Designing a minibinder against a Peribacillus nuclease-related domain-containing protein

The target is a nuclease-related domain-containing protein from an unclassified Peribacillus, possibly a single domain of it.

Target sequence: MIIKECEIPLKVHMIEALMRRLPPDHARQPILNLDIKKIKAGYSGEYRVLSTLNALPEKEYLLFHDLRLIGLPFPFQMDILILTSYFLLIIEVKNMAGEIYFDNTFNQLIRTNTDGKTEAFDDPILQVNRQRQQLLEWLKSKKSSTFQ

Starting binder: MELYLYAIPLNGNDNGNGKPDRPIYLSDDDDDDDDDDRRYRRRSSSSSSSSSRFRRLLRRLPRFIRRLRRSASN

Here is the predicted structure of the unmutated complex.
């Protein structure tokens, strides 16, 4: 059962509104369009994963998308969280295209697109480990009160 | 597309087997059919549709999670 549904990120709506106010031939239109495509691609990957998980028995598996918890020391967010009677399962979705390699010097993933552009991302394994630690701390501080 | 999964037991059952408390990695470029041990044979892999591999990964995911739950319920 999906408890927290997929919603399009607010950034998409904000960028779309900006693009409507700018002239169609404005120099920033291509950049903004690319940003929207990247954000939507990430969201699309998460949505497809969540939709597939909806095949799980509804009463045994509670599904949360983009769950953000206000914990200590800082808020944290998880792409997908599954709650069962026996475990919690954190799923981080990386919908990346292009060539990917790991930079051991800075513990980062480097993605090179087909157009030669490169981007750096945090190591997903470190990200998921950090989310686990933060979720455990949040549970300890709340003692069963917050799944409502 | 890549998935990183981390299970956190709720029943306080710690097997105590020194066993990995590690994230589980699933990738759509990992073609896991019955002949997968022989994937070097001649599969220098035409860039097959990434959409098709992604769908296969998504089909495996509910089965994997059900197995994980079955394991945790022991």
């Amino acid at each position: 059962m999906i408890i927290k549904e997929c919603e399009i990120p607010l950034k998409v709506h904000m960028i779309e509104a900006l693009m409507r106010r700018l002239p169609p031939d404005h120099a920033r239109q291509p950049i903004l369009n690319l940003d929207i495509k990247k954000i939507k691609a990430g969201y699309s990957g998460e949505y497809r994963v969540l939709s597939t998980l909806n095949a799980l028995p509804e009463k045994e598996y509670l599904l949360f998308h983009d769950l953000r918890l206000i914990g200590l020391p800082f808020p944290f967010q998880m792409d997908i969280l599954i709650l069962t009677s026996y475990f919690l399962l954190i799923i981080e979705v990386k919908n990346m295209a292009g060539e990917i390699y790991f930079d051991n010097t800075f513990n980062q993933l480097i993605r090179t697109n087909t157009d030669g552009k490169t981007e750096a991302f945090d190591d997903p394994i470190l990200q998921v480990n950090r989310q686990r630690q933060q979720l455990l701390e949040w549970l300890k501080s709340k003692k069963s009160s917050t799944f409502q | 597309m890549e998935l990183y999964l981390y299970a956190i037991p709720l029943n306080g059952n710690d097997n105590g087997n020194g066993k990995p408390d590690r994230p589980i990695y699933l990738s759509d470029d990992d073609d896991d059919d019955d002949d997968d041990d022989r994937r070097y044979r001649r599969r220098s892999s035409s860039s097959s549709s990434s959409s098709s591999r992604f769908r296969r990964l998504l089909r495996r995911l509910p089965r994997f999670i059900r197995r994980l739950r079955r394991s945790a319920s022991n």

Every structure and outcome here is a computed prediction, and none has been tested by experiment.

What happens with R39P, which puts proline at a binder loop position that has no lasting contact with the target? The step is predicted to be neutral. Proline makes no contact either, which probably explains the indifference. The starting design remains the parent, the best design so far and the one on which each step is made.

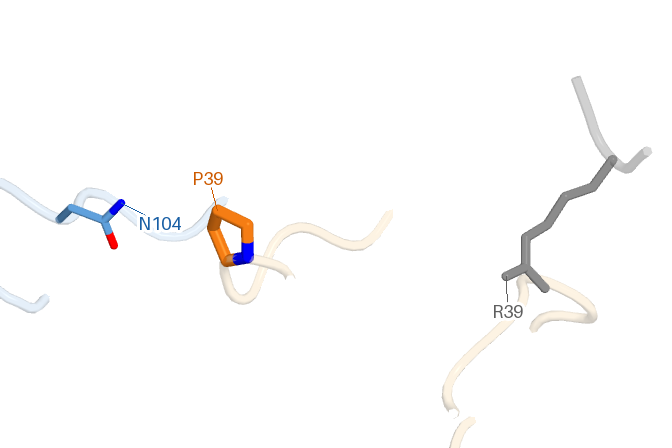
R39P near target N104, with the old side chain in gray, the new one in orange and target residues in blue. Dashes in these pictures mark polar contacts in a single prediction; the discussion ignores those that don't recur across predictions.

Is I8W an improvement? Binder I8, in the first strand, forms a backbone hydrogen bond with target L88 and rests against target R132 and L136. The calculation disfavors the replacement, and it is dropped. No reliable binding pose emerges, perhaps because tryptophan is too bulky to fit against the target helix while the backbones stay paired.

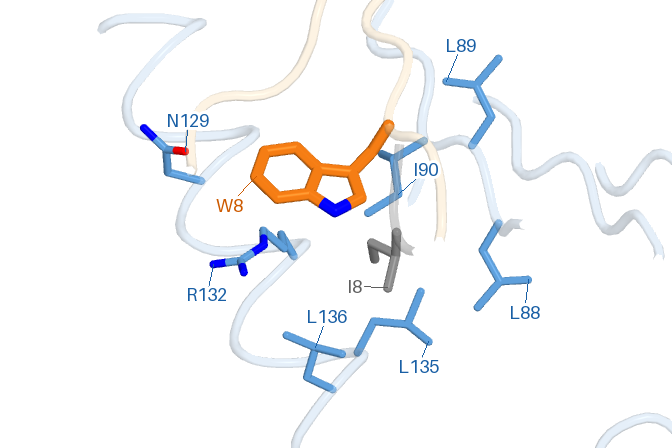
I8W overlaid on the parent's pose, with target L88, R132 and L136.

How do E2D and Y4F fare together? In the same strand, binder E2 and Y4 pair through their backbones with target K94 and E92 respectively, and Y4 lies against target K94, P124 and I125. This step is predicted to be beneficial and becomes the parent. The pairing survives, F4 adds target F102, and binder M1 and R42 reach target G45 and I100. A ring without a hydroxyl may suit this largely nonpolar patch, although neither replacement is tested alone.

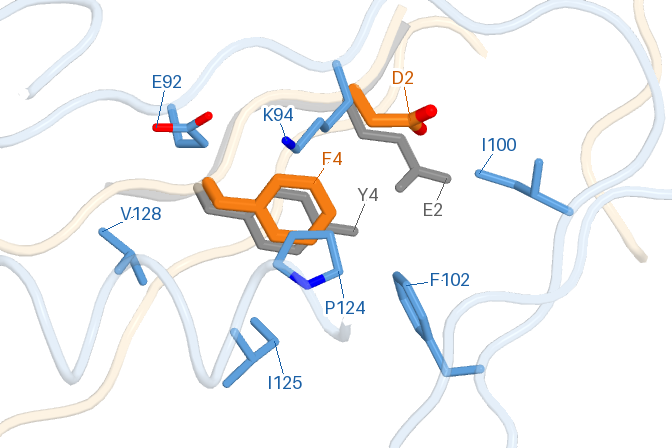
Y4F and E2D, with target E92, K94, F102, P124 and I125.

What about R41H, where the binder's loop arginine now forms a salt bridge with target E99? The calculation sees little difference, so the parent stays. Histidine only grazes target E99, I100 and Y101, while binder Y40 picks up target I125. The salt bridge seems dispensable, as exposed ones often are.

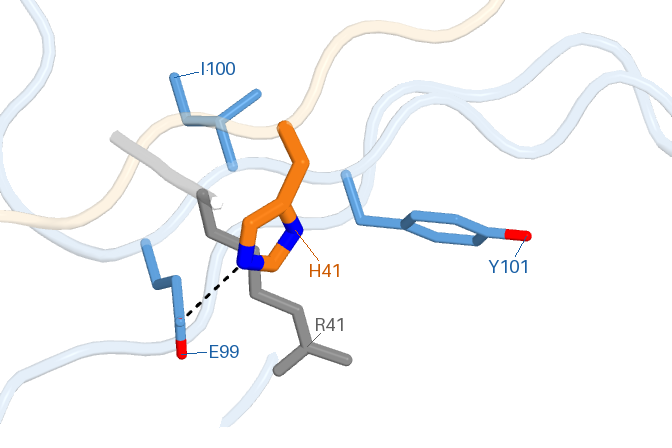
R41H beside target E99, I100 and Y101.

What does L5S do to a binder strand position that sits against target L89 and I91? It is predicted to be deleterious and is discarded. Serine keeps only target L89, though binder L3 now touches target I91. A small polar side chain probably covers these hydrophobic residues less well than leucine does.

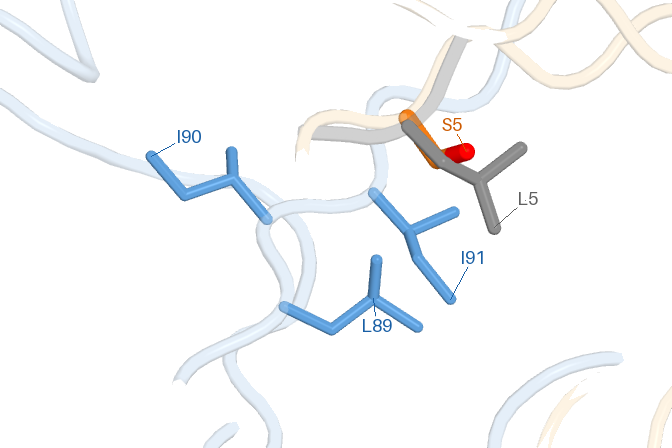
L5S with target L89, I90 and I91.

And R43Q, given that this binder loop arginine both leans on target E99 and forms a salt bridge with it? The prediction is neutral, and R43 stays. Glutamine holds no persistent contact, suggesting again that charge pairing with target E99 contributes little.

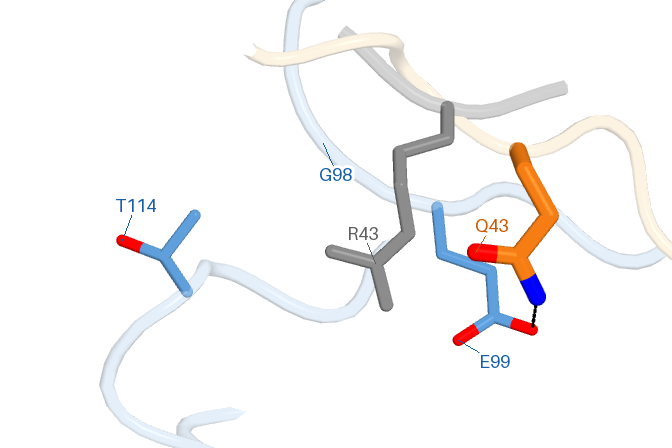
R43Q near target G98, E99 and T114.

What follows from combining Y6M and P20F? Binder Y6 pairs its backbone with target I90 and lies along target V128, N129 and R132, whereas P20, in a loop, has no regular partner. The pair is favored by the calculation and carried forward. M6 keeps the pairing and target V128 and R132, F20 meets target F87, and binder I8 gains target L135. Flexible methionine may fit the helix face better, or the new aromatic contact may help; the two effects cannot be separated.

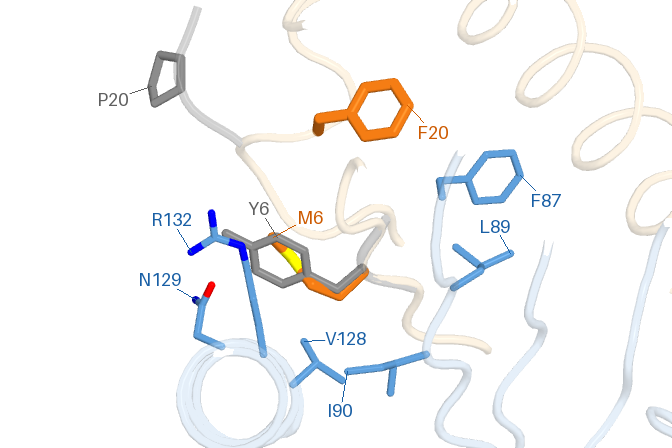
Y6M and P20F, with target F87, I90, V128 and R132.

Where do F4P and R38M lead? Binder F4 pairs with target E92 and contacts target K94, F102, P124 and I125, while loop residue R38 has no stable contact. The step is strongly disfavored, yields no dependable pose, and is abandoned. Proline is the likelier cause, since it removes the ring and lacks the backbone NH used in strand pairing, but R38M is not tested separately.

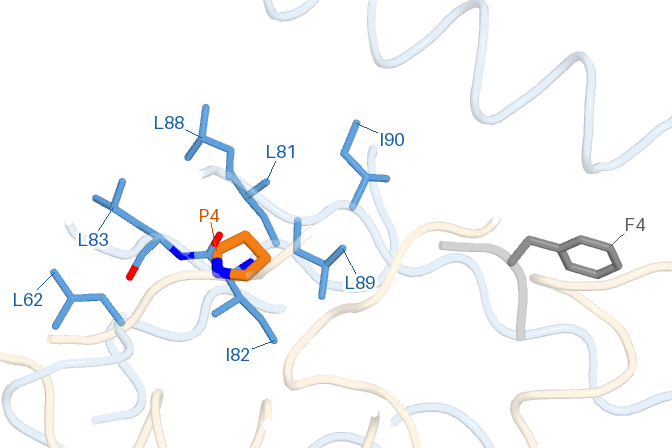
F4P overlaid on the parent's pose, with target I82, L83, L88 and I90.

Does D21N matter, at a binder loop position with no consistent hold on the target? The calculation favors it, and it joins the parent. N21 hydrogen-bonds to target R132 and rests against it; binder M6 gains target N129, while binder I8 loses target L135. The new hydrogen bond is a plausible reason. Charge alone would have suggested aspartate beside an arginine, so local geometry may matter more here.

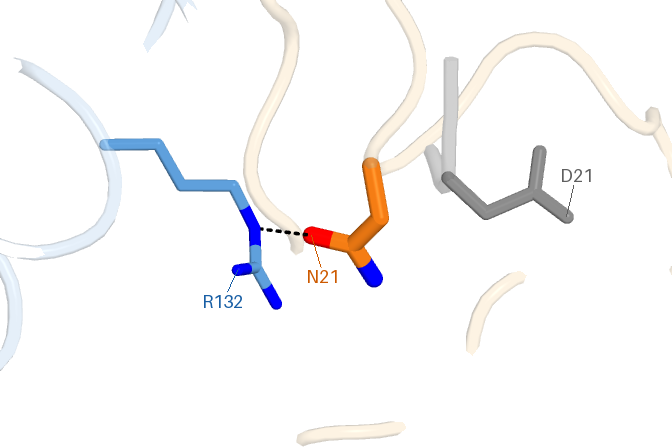
D21N beside target R132.

What happens in the binder's helix with L58A and I65S? L58 covers target R48, V49 and T52, and I65 covers target L56, Y61 and L89. The combination is predicted to be highly deleterious and is rejected. A58 merely brushes target L56, and S65 touches target F87 instead of its former partners. Binder L61 also loses target L53, and binder N21 its hydrogen bond. Shrinking both side chains probably unseats the helix, though their shares are unknown.

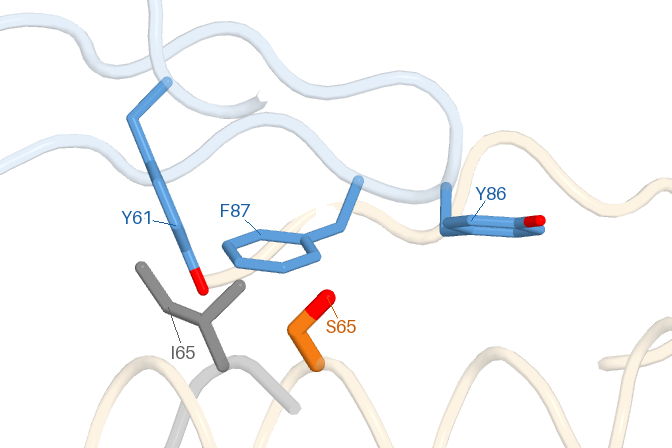
I65S with target Y61, Y86 and F87.

How does L58F do in company with L3I? Binder L58 again starts on target R48, V49 and T52, and strand residue L3 on target I91 and V93. The result is computed to be neutral, leaving the parent in place. I3 shifts to target V49, F58 keeps only target T52, and binder L5 loses target L89 while binder M6 gains target I90. These positions appear to tolerate some reshaping when both stay sizable and hydrophobic.

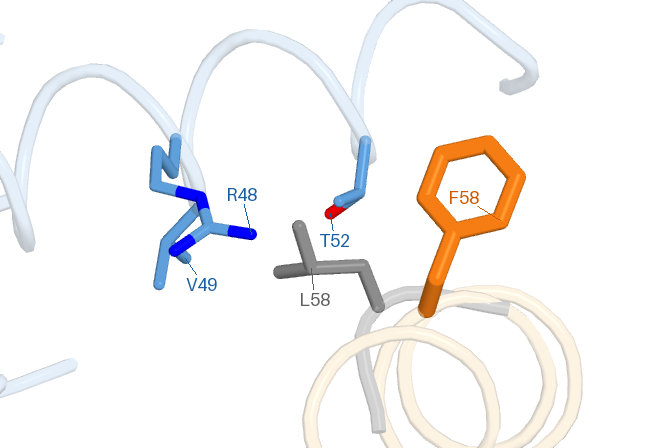
L58F with target R48, V49 and T52.

What of L61F, where the binder's helix leucine sits against target L53 and I91? The calculation disfavors it heavily, and it is not kept. F61 touches the same residues, but binder N21 loses target R132 and binder M6 loses target N129. The local contacts do not explain so large a drop; possibly the ring crowds the site and shifts the binder.

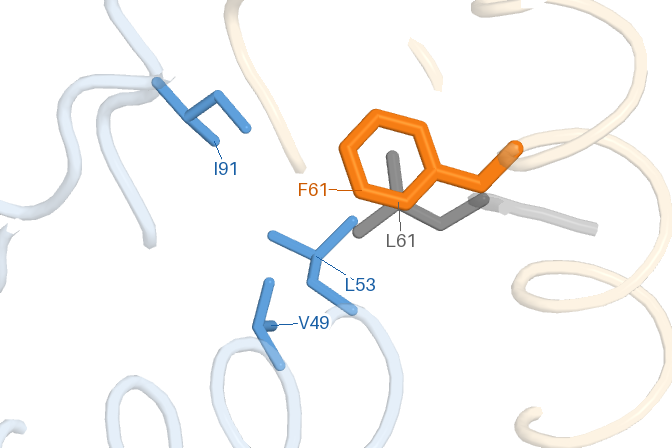
L61F with target V49, L53 and I91.

And if the replacements are L61V and P62L, with binder L61 on target L53 and I91 and its neighbor P62 on target T52? This pair is predicted to be beneficial and becomes the new parent. V61 only skims leucine's old partners, L62 settles on target L56, and binder M1 and F54 gain target N95 and V49 respectively. Leucine may offer better hydrophobic cover and a more regular helix than proline, and valine may ease crowding, but neither can be credited alone.

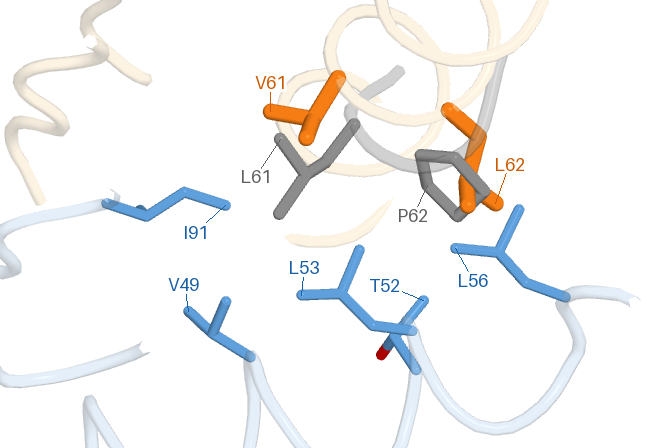
P62L and L61V, with target T52, L53, L56 and I91.

What is the effect of M6A with F54W? Binder M6 pairs with target I90 and contacts target V128, N129 and R132, while F54, in the helix, lies on target R48 and V49. The step is disfavored by the calculation and set aside. W54 keeps its partners and A6 loses only target N129, but binder M1 and F20 also shed contacts as binder F4 and I8 gain some. Alanine may underfill its site, though tryptophan could contribute to the decline.

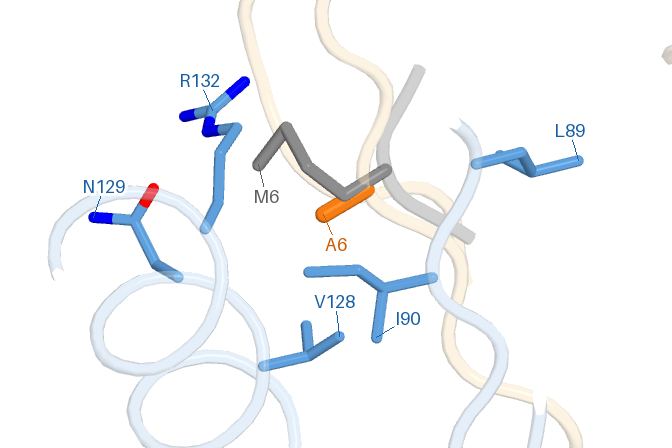
M6A with target I90, V128, N129 and R132.

Do R38Y and R39P make a difference, when neither binder loop arginine stays in touch with the target? They are predicted to be neutral and are not adopted. The new residues make no lasting contact either, so this stretch probably lies outside the interface.

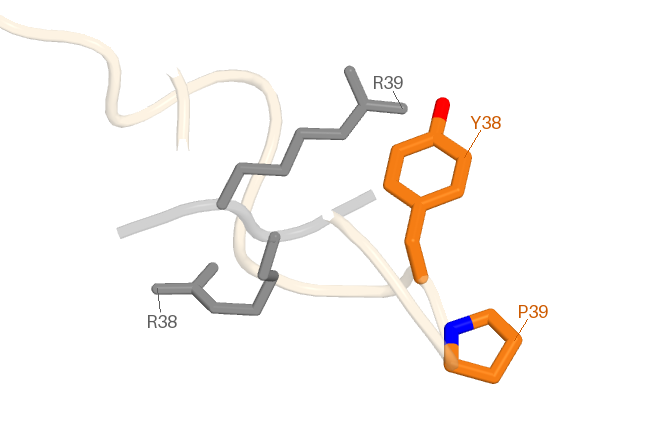
R39P and R38Y, with no target residue near enough to be drawn.

How does L3K fare, at the binder strand position facing target I91 and V93? It is predicted to be severely deleterious, so leucine stays. The calculation finds no trustworthy pose. Since isoleucine was tolerated here alongside L58F, the likely problem is placing a charge against a hydrophobic surface.

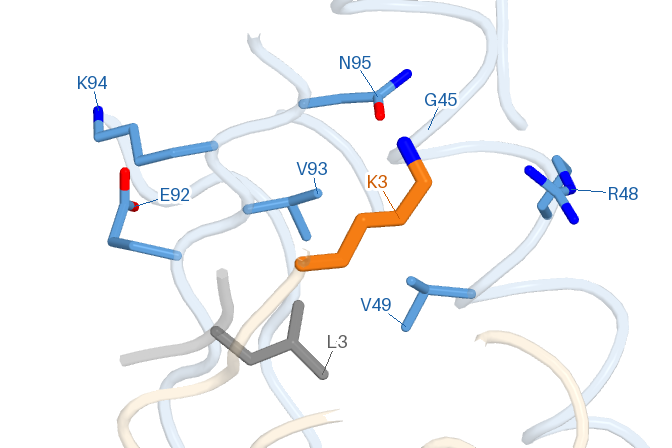
L3K overlaid on the parent's pose, with target V49, E92 and V93.

What comes of R41H with R69A? In this parent, binder R41 has no persistent contact, while helix residue R69 forms a salt bridge with target E60 and lies against target Y61 and Y86. The calculation is indifferent, and the parent is retained. H41 remains unengaged, and A69 only grazes target Y61 and F87. This salt bridge, too, appears to add little.

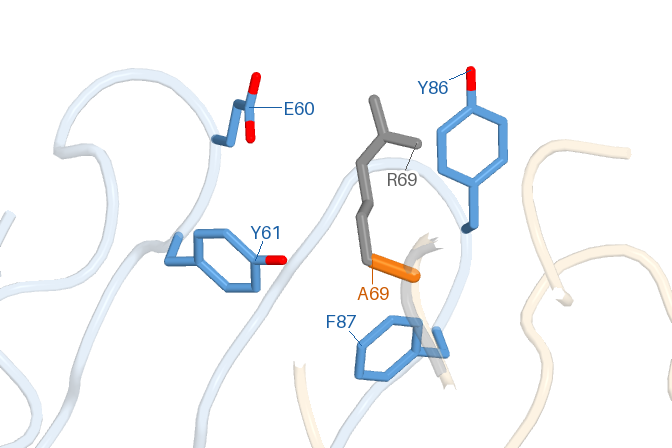
R69A with target E60, Y61, Y86 and F87.

What if R41H is paired with S71A in the binder's helix, where neither original residue holds on to the target? The step is computed to be neutral and is not carried forward. Binder L68 gains target L89, but neither new residue engages the target, which probably accounts for the lack of effect.

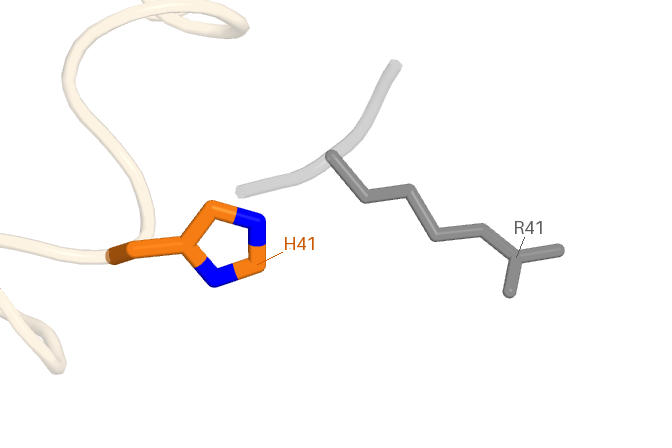
R41H, with no target residue close enough to appear.

The best design overall is therefore the parent carrying E2D, Y4F, Y6M, P20F, D21N, L61V and P62L. The calculation favors it over the start by a wide margin and predicts its interface with confidence.

Final binder: MDLFLMAIPLNGNDNGNGKFNRPIYLSDDDDDDDDDDRRYRRRSSSSSSSSSRFRRLLRRVLRFIRRLRRSASN

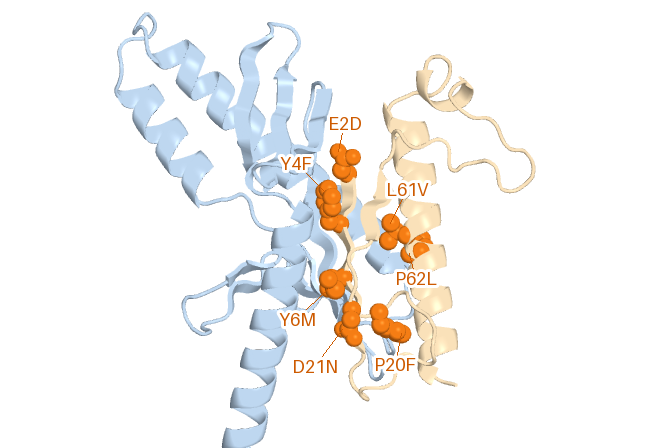
The whole final complex, with the target in pale blue, the binder in pale orange and side chains that differ from the start as orange spheres.

So what does this target want from a binder? The predictions favor a strand and adjoining loop whose positions 2, 4, 6, 8 and 10 pair through the backbone with target K94, E92, I90, L88 and Y86. They favor hydrophobic side chains along it: leucines at 3 and 5 over target L89, I91 and V93, phenylalanine at 4 by target F102, P124 and I125, and methionine at 6 and isoleucine at 8 against the target helix bearing R132. In the following loop, they favor asparagine at 21 for target R132, and phenylalanine at 20, tested only with Y6M, for target F87.

On the binder's helix, they favor substantial hydrophobic residues at 54, 58, 62 and 65, covering target V49, T52, L56, Y61 and L89, with a modest aliphatic residue at 61. Salt bridges to target E60 and E99 appear optional.

The predictions argue against charge at binder position 3, serine at 5 and bulky rings at 8 or 61. From combined replacements, they also caution against proline at 4, alanine at 6 with tryptophan at 54, and shrinking 58 and 65 together.